# Editing an antibody Fv against IraM

The target was the anti-adapter protein IraM from Enterobacteriaceae.

Target sequence: MEWIVIDTVICSSSGITFSTVWNKIKLILWYQSDVFLPPGSTFTPINSGIIMNNKQIPLTIYNVTPFNKRFWYLIKNNKDCPGKSVKTKSICPNNQCMLTICPYGLYK

Starting Fv, with heavy (H:) and light (L:) chains each numbered sequentially: VH: EVQLEESGPELVKPGASVKISCKASGYDAALYNMNWLRQKPGQGLEWIGWVIGYATSYNEKFKDKATLTADTSSSIVYMHLSSLTSDDNAVYFCTRRVLQEGLAYWGEGTLLTVSS VL: DILMTQTPLSLPVSLGDQASISCRSSQSLVFFDGTNRLEWYLQKPGQSPTLLIYKASNRASGVPDRFSGSGSGTDFTLKISRVEAEDLGVYYCFQSVRAPYTFGAGTKLEVK

Co-folded model of the target and the binder:
């Protein structure tokens, strides 16, 4: 079953990539890849990454979250990676935050 | 084996602009993490920035000097350098980053000479 | 910005000697996945740099096993167990943990 890339944003400081993807549900992938996944690309997930254009492309996936419009807005409009802004005292809302930097700009 | 081909040496006058290209044999360089470096004569290496598709990251030092683009229709990555002075005399490298490793594939460098 | 300090800046050796190059960073190079994002490059005269070591201690493909990297956090070392003529040139450490990515000033490995 193929997924469609809706949008892709790369954090300029860390190189962590966020893609909004669609297949009956809308998700945000938090990952790194050697290959840019442009909007409109289609792919099939596999254990070690994806298949796109009949090629296996490794992905290092750090998190998969439901699409959140406010979170996506923060990613797109942040000049730095969202996790660099650590002035807030709130705990990261994702209990499975695997990053040393919270993408919401919160304490881990 | 991956090869990166940079455009050839450039001799330009002060105030001019130049556009250096980088193309990969056998794959679309515009879809990969393409980095640009500067090396002034007799000096070390400086990171200018990277381009990956639509996304860029710049060293603030070069933000007003360099513009990085990836043209997916031609599969070429470009670095545009503006308002050139003799301070810009250097060799400029394009290099592809392998994200779990490093700058694994390098162009031969483009010598830029700015002279009056 | 993360400052990368290499020592020594010049390292004269006899062929067959062991060489050791230090790199110290002003901030930790530990990436959010726990890996040290420290790389070593060799630039031979008139050539482009080549990747030797990534993630502090992993040899890149084709790099002889006489090259070894070690260290973590802010202190890193490159060792060459038996220097050969093809090893001469300038060695750079490089951090890729946070933009702007930065190089050390280089260490020139040259014959006494």
């Amino acid at each position: 079953m193929e997924w469609i890339v809706i949008d892709t944003v790369i954090c300029s400081s860390s190189g962590i990539t966020f893609s909004t993807v669609w297949n009956k549900i809308k998700l945000i992938l938090w990952y790194q890849s050697d290959v840019f996944l442009p909007p409109g690309s289609t792919f099939t997930p596999i254990n070690s990454g994806i298949i796109m254009n009949n090629k296996q492309i490794p992905l290092t996936i750090y998190n998969v979250t439901p699409f959140n419009k406010r979170f996506w807005y923060l990613i797109k409009n942040n000049k730095d990676c969202p996790g660099k802004s650590v002035k807030t005292k709130s705990i990261c809302p994702n209990n499975q935050c695997m990053l040393t930097i919270c993408p919401y700009g919160l304490y881990k | 084996e991956v090869q990166l081909e940079e455009s050839g040496p450039e001799l330009v006058k002060p105030g001019a602009s130049v556009k250096i290209s980088c193309k990969a044999s056998g794959y679309d360089a515009a879809l990969y993490n393409m980095n640009w470096l500067r090396q002034k004569p007799g000096q070390g290496l400086e990171w200018i920035g990277w381009v990956i598709g639509y996304a860029t990251s710049y060293n603030e030092k070069f933000k007003d000097k360099a513009t990085l683009t990836a043209d997916t229709s031609s599969s070429i990555v470009y670095m545009h350098l503006s308002s050139l002075t003799s301070d810009d005399n250097a060799v400029y490298f394009c290099t592809r980053r392998v994200l779990q490793e490093g700058l694994a594939y390098w162009g031969e460098g483009t010598l830029l000479t700015v002279s009056s | 910005d993360i400052l990368m300090t290499q020592t020594p800046l010049s390292l004269p050796v006899s062929l067959g000697d062991q060489a050791s190059i230090s790199c110290r960073s002003s901030q930790s190079l530990v990436f959010f996945d726990g890996t040290n994002r420290l790389e070593w490059y060799l630039q031979k005269p008139g050539q482009s740099p080549t990747l030797l070591i990534y993630k502090a201690s992993n040899r890149a493909s084709g790099v002889p096993d006489r090259f070894s990297g070690s260290g973590s956090g802010t202190d890193f070392t490159l060792k060459i167990s038996r220097v050969e003529a093809e090893d001469l040139g300038v060695y750079y450490c490089f951090q890729s943990v946070r933009a702007p990515y930065t190089f050390g000033a280089g260490t020139k490995l040259e014959v006494k």

All structures and outcomes here were computed by comparing predicted interfaces, and none was measured.

## The heavy-chain loops

The first trial, H:Y32R, was predicted to leave the stability of the complex about the same. In CDR-H1, H:Tyr32 had rested against the target's Asp34 and Val35, whereas arginine reached only Asp34. H:Gln100 gained a hydrogen bond to target Thr60, but H:Leu31 lost its backbone bond to target Phe36, so gains and losses may have cancelled. The starting design remained the parent, the design to beat.

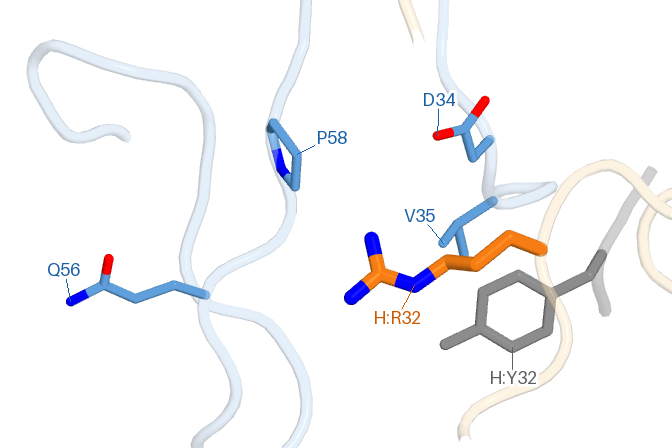
H:Y32R is shown with the old side chain in gray, the new one in orange, and target Asp34, Val35, Gln56 and Pro58 in blue. In every panel, a dashed line is a polar contact in that particular model; the text goes by what most predictions agree on, which may be fewer bonds.

Together, H:I52V and H:G53S were predicted to destabilize the complex greatly and were dropped. In CDR-H2, H:Ile52 had lain against target Ile10 and Phe36, with H:Gly53 just grazing Phe36. The variant could not be placed reliably on the target, so there were no new contacts to explain the loss.

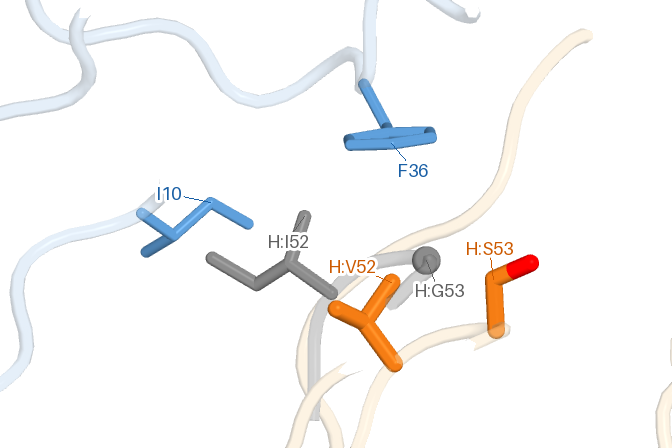
H:I52V and H:G53S appear with target Ile10 and Phe36.

The pair H:M34Y and H:V98I was predicted to stabilize the complex, giving a new parent. Neither residue at H:34 in CDR-H1 held a lasting target contact, and both residues at H:98 in CDR-H3 only brushed target Asp34. The contacts did not explain the gain, though a change in how the loops were supported was possible.

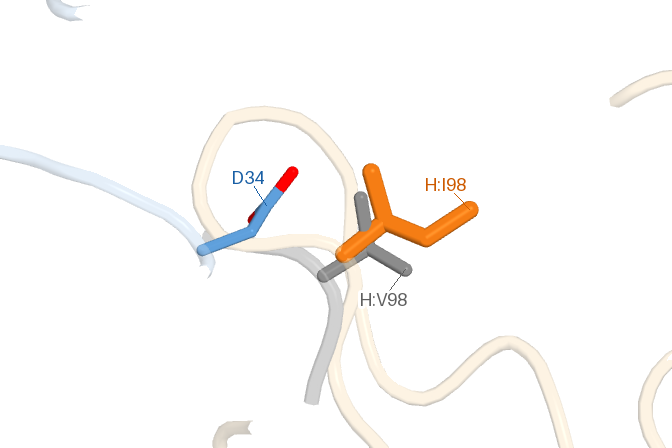
H:V98I is shown beside target Asp34.

## Around target residues 32 to 38

L:R37L was predicted to destabilize the complex and was not kept. In CDR-L1, L:Arg37 had made glancing contact with target Gln32 and Tyr62, and leucine had no consistent partner. Perhaps a long, positively charged side chain suited this polar edge better than a hydrophobic one.

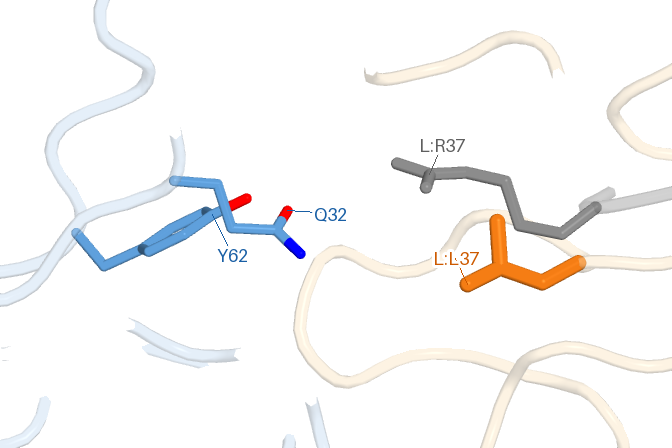
L:R37L appears with target Gln32 and Tyr62.

H:L31I was predicted to destabilize the complex, so leucine stayed. Both residues formed a backbone hydrogen bond with target Phe36, but leucine leaned on Phe36 and Pro38 while isoleucine leaned on Val35. Branching closer to the backbone probably made isoleucine a poorer match for those two rings.

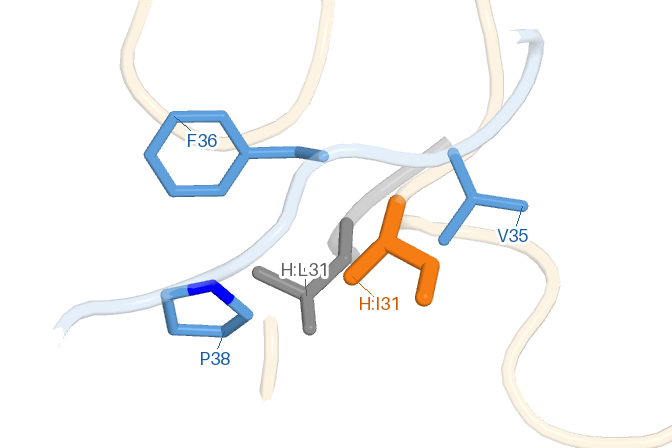
H:L31I is shown with target Val35, Phe36 and Pro38.

Tried again on the current parent, H:Y32R was predicted to stabilize the complex and was carried forward. Arginine kept the contact with target Val35 and gave up Asp34, while H:Tyr27 came to rest on target Lys55. This time the backbone bond from H:Leu31 survived. The value of arginine apparently depended on its surroundings, which now included H:Tyr34 and H:Ile98.

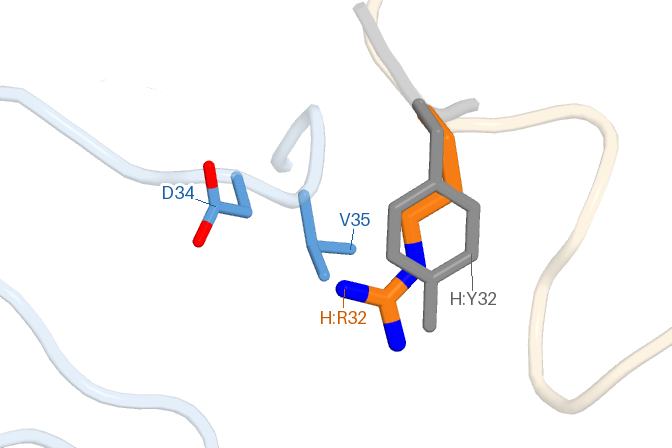
H:Y32R appears with target Asp34 and Val35.

Combining H:I52K with L:R37K was predicted to stabilize the complex, and both entered the parent. H:Lys52 retained the contacts with target Ile10 and Phe36, added Val35, and hydrogen bonded to the backbone of Ser33. Lysine can suit such a site because its carbon chain covers hydrophobic groups while its amine reaches a carbonyl. L:Lys37 preserved the positive charge without a lasting target contact, and H:Gln100 lost a hydrogen bond to target Gln32. Neither edit was tested alone, so the gain belonged to the pair.

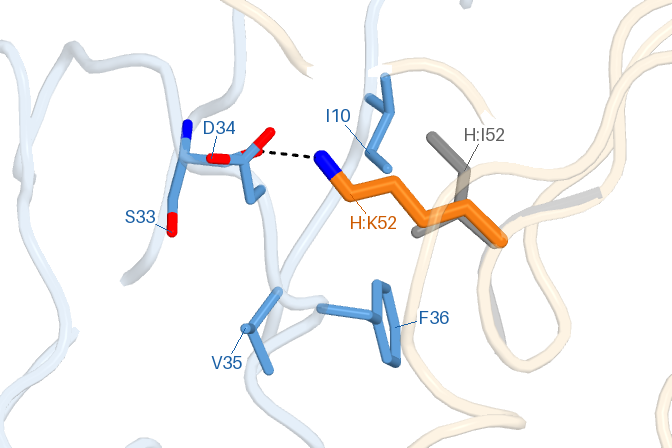
H:I52K is shown among target Ile10, Ser33, Asp34, Val35 and Phe36.

## Around the target's serine loop

With L:F31W, the predicted stability of the complex hardly moved, and the parent stood. In CDR-L1, L:Phe31 had touched target Ser14, Ile16 and Gln32. Tryptophan held the first two and hydrogen bonded to target Tyr62, while neighboring L:Phe32 shifted from Tyr62 to target Ile101. It looked like an even trade between two aromatic rings.

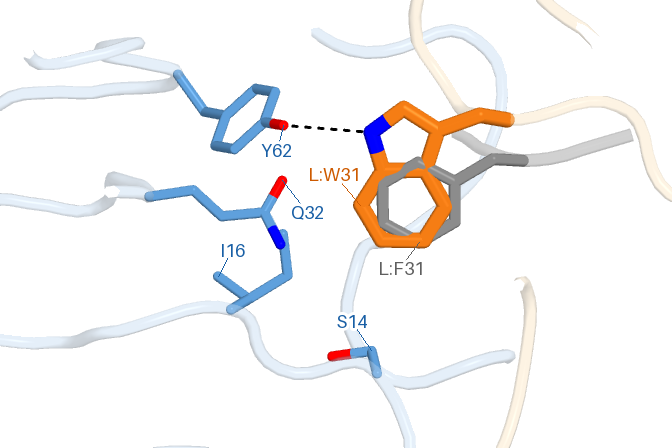
L:F31W appears with target Ser14, Ile16, Gln32 and Tyr62.

H:S57N, in CDR-H2, was predicted to destabilize the complex and was discarded. Like serine, asparagine touched target Ser12 and bonded to its backbone. However, H:Trp50 lost contact with target Ser12, H:Lys52 with Ile10, and L:Phe31 with Ile16. Making the same bond with a longer side chain may have nudged the surrounding surfaces apart.

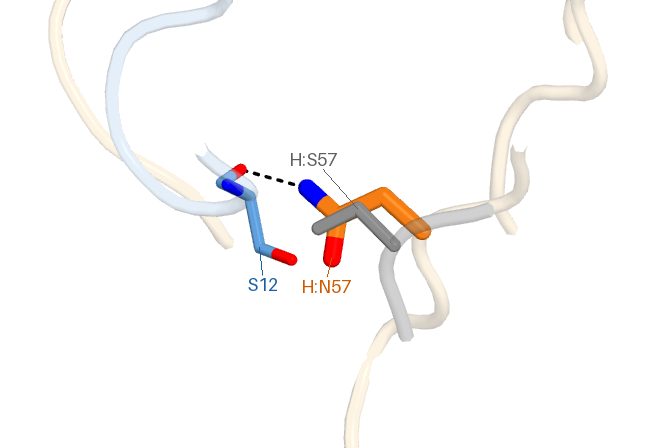
H:S57N is shown beside target Ser12.

L:F31L was predicted to destabilize the complex severely, so phenylalanine stayed. Leucine maintained none of the ring's contacts with target Ser14, Ile16 and Gln32. Although L:Phe32 picked up target Ile101, the hydrogen bonds from H:Ser57 to target Ser12 and from L:Ala99 to target Ser13 disappeared. Since tryptophan had been tolerated, a broad aromatic face here seemed to help seat the serine loop against both chains.

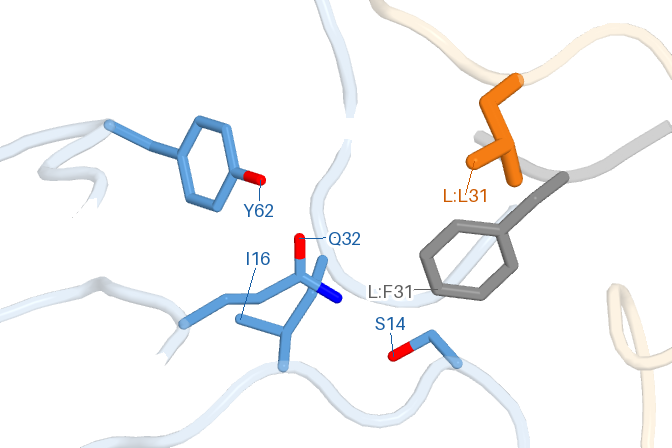
L:F31L appears with target Ser14, Ile16, Gln32 and Tyr62.

The CDR-L3 edit L:R98N was predicted neither to stabilize nor to destabilize the complex appreciably, and it was not adopted. Arginine had lain against Lys84 in a target helix, whereas asparagine hydrogen bonded to target Ser13. The two interactions may have been of similar worth.

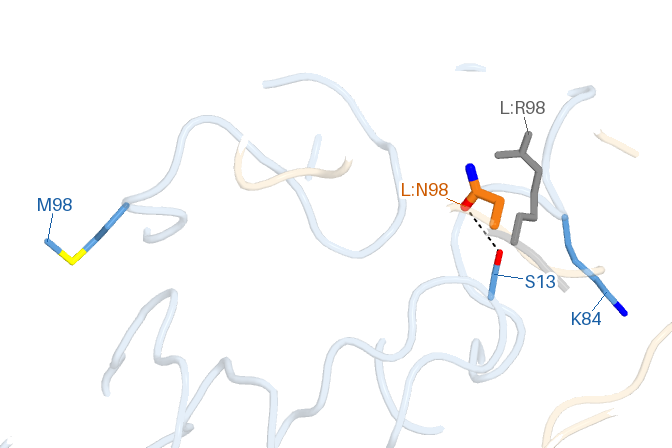
L:R98N is shown with target Ser13, Lys84 and Met98.

Made together, H:Y27W and H:W50I were predicted to destabilize the complex sharply, and neither was kept. H:Tyr27 had hydrogen bonded to target Asn53 and touched Lys55, while tryptophan spread over Asn53, Lys55 and Ile57 without that bond. At H:50, isoleucine lost the large ring's contacts with target Ile10 and Ser12. H:Ser57 also let go of Ser12, and L:Phe31 of target Ile16. Disruption around the serine loop was a plausible cause, though the two edits were not separated.

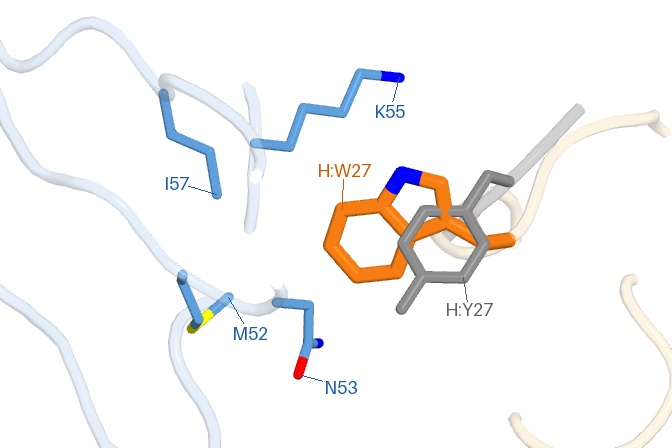
H:Y27W appears with target Met52, Asn53, Lys55 and Ile57.

L:Y101V left the predicted stability of the complex essentially unchanged, and the parent was retained. In CDR-L3, L:Tyr101 had hydrogen bonded to the backbone of target Ser13, while valine had no regular contact. That bond seemed to add little, as can happen when water is an equally good partner.

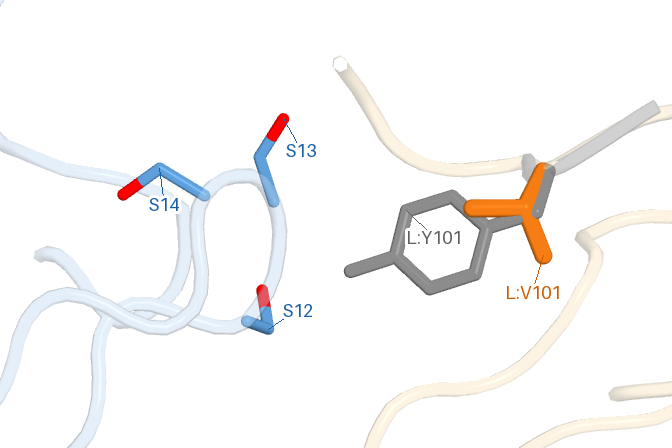
L:Y101V is shown with target Ser12, Ser13 and Ser14.

## CDR-H1 and its neighbors

H:L31E paired with H:T56I was predicted to destabilize the complex greatly, and both were dropped. H:Leu31 had covered target Val35, Phe36 and Pro38 and bonded to the Phe36 backbone, but glutamate only skimmed Asp34 and Val35. At H:56, isoleucine lost threonine's faint contact with target Ser12. Other contacts rearranged, with H:Trp50 leaving Ser12 and H:Lys52 leaving target Ile10. A carboxylate probably suited the hydrophobic patch poorly, although H:T56I may have contributed.

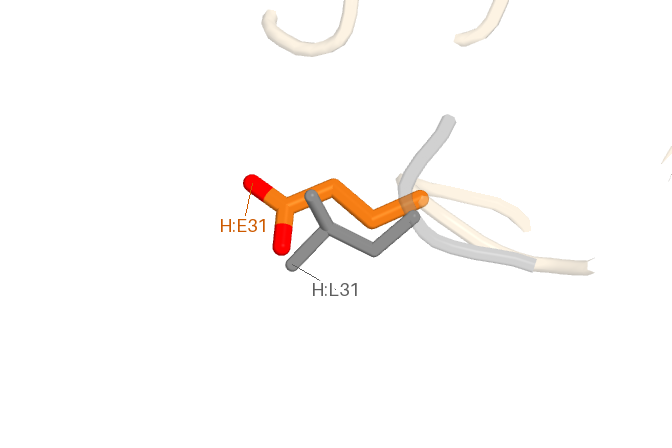
H:L31E is shown with the old binder laid onto the new pose and no target residue near enough to draw.

H:N33E was predicted to stabilize the complex and became part of the parent. Asparagine and glutamate alike made only marginal contact with target Asp34, so the contacts offered no explanation for the gain.

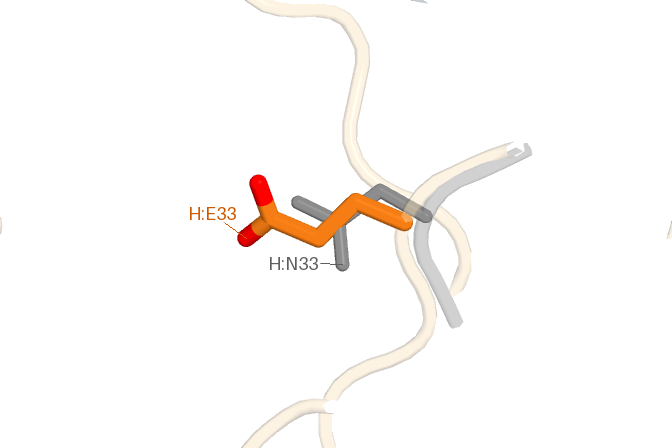
H:N33E appears with no target residue close enough to draw.

After H:Y27D, the complex was predicted to be about as stable as before, and tyrosine stayed. In this parent H:Tyr27 only grazed target Lys55. Aspartate sat against that lysine, and H:Asp28 gained contact with target Val35. Bringing opposite charges together may have earned too little to outweigh the cost of shedding their water.

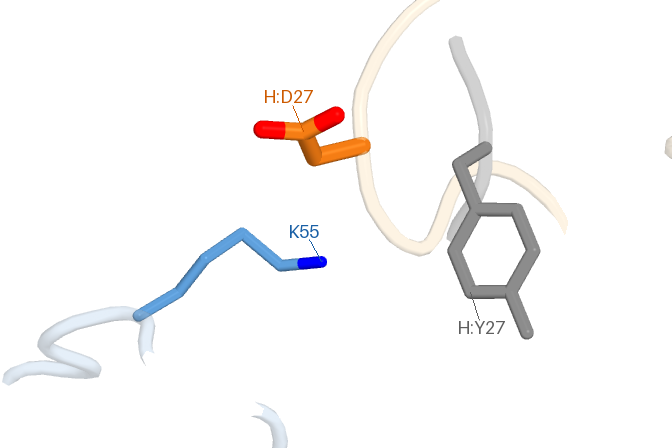
H:Y27D is shown with target Lys55, the old binder laid onto the new pose.

The reversion H:I98V made no clear difference to the predicted stability of the complex, so isoleucine remained. Either residue merely brushed target Asp34. This hinted that H:M34Y had mattered more in the earlier pair, although the parent had since changed elsewhere.

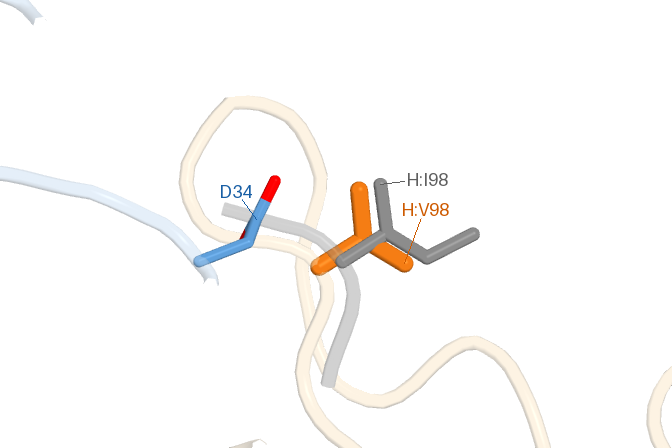
H:I98V appears beside target Asp34.

## The whole interface

The best design carried H:Y32R, H:N33E, H:M34Y, H:I52K, H:V98I and L:R37K. Together these edits were predicted to stabilize the complex greatly relative to the start, and the interface was modelled with confidence.

Final sequence: VH: EVQLEESGPELVKPGASVKISCKASGYDAALREYNWLRQKPGQGLEWIGWVKGYATSYNEKFKDKATLTADTSSSIVYMHLSSLTSDDNAVYFCTRRILQEGLAYWGEGTLLTVSS VL: DILMTQTPLSLPVSLGDQASISCRSSQSLVFFDGTNKLEWYLQKPGQSPTLLIYKASNRASGVPDRFSGSGSGTDFTLKISRVEAEDLGVYYCFQSVRAPYTFGAGTKLEVK

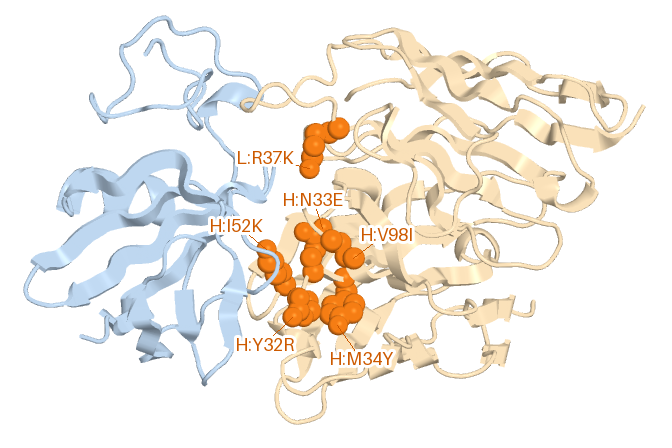
The final complex is shown with the target in pale blue, the binder in pale orange, and side chains that differ from the start as orange spheres.

At IraM's hydrophobic patch of Val35, Phe36 and Pro38, the predictions favored leucine at H:31, with its backbone bonded to Phe36. They also favored arginine at H:32, once H:Tyr34 and H:Ile98 were present, and glutamate at H:33 for reasons the contacts did not show. Lysine at H:52, adopted alongside lysine at L:37, spanned target Ile10 and this patch while bonding to the Ser33 backbone.

Around the target's serine loop, they favored an aromatic ring at L:31, a small hydrogen-bonding serine at H:57, and probably tryptophan at H:50. H:Tyr54, H:Ala55, H:Leu99, L:Phe32 and L:Ala99 also lined the interface but were never varied. Positions H:27, H:98, L:98 and L:101 each tolerated the replacement tried there alone.

The predictions disfavored leucine at L:31 or L:37, isoleucine at H:31 and asparagine at H:57. They also argued against the paired edits that put a charge at H:31, removed the ring at H:50, or shortened H:52 while replacing H:Gly53.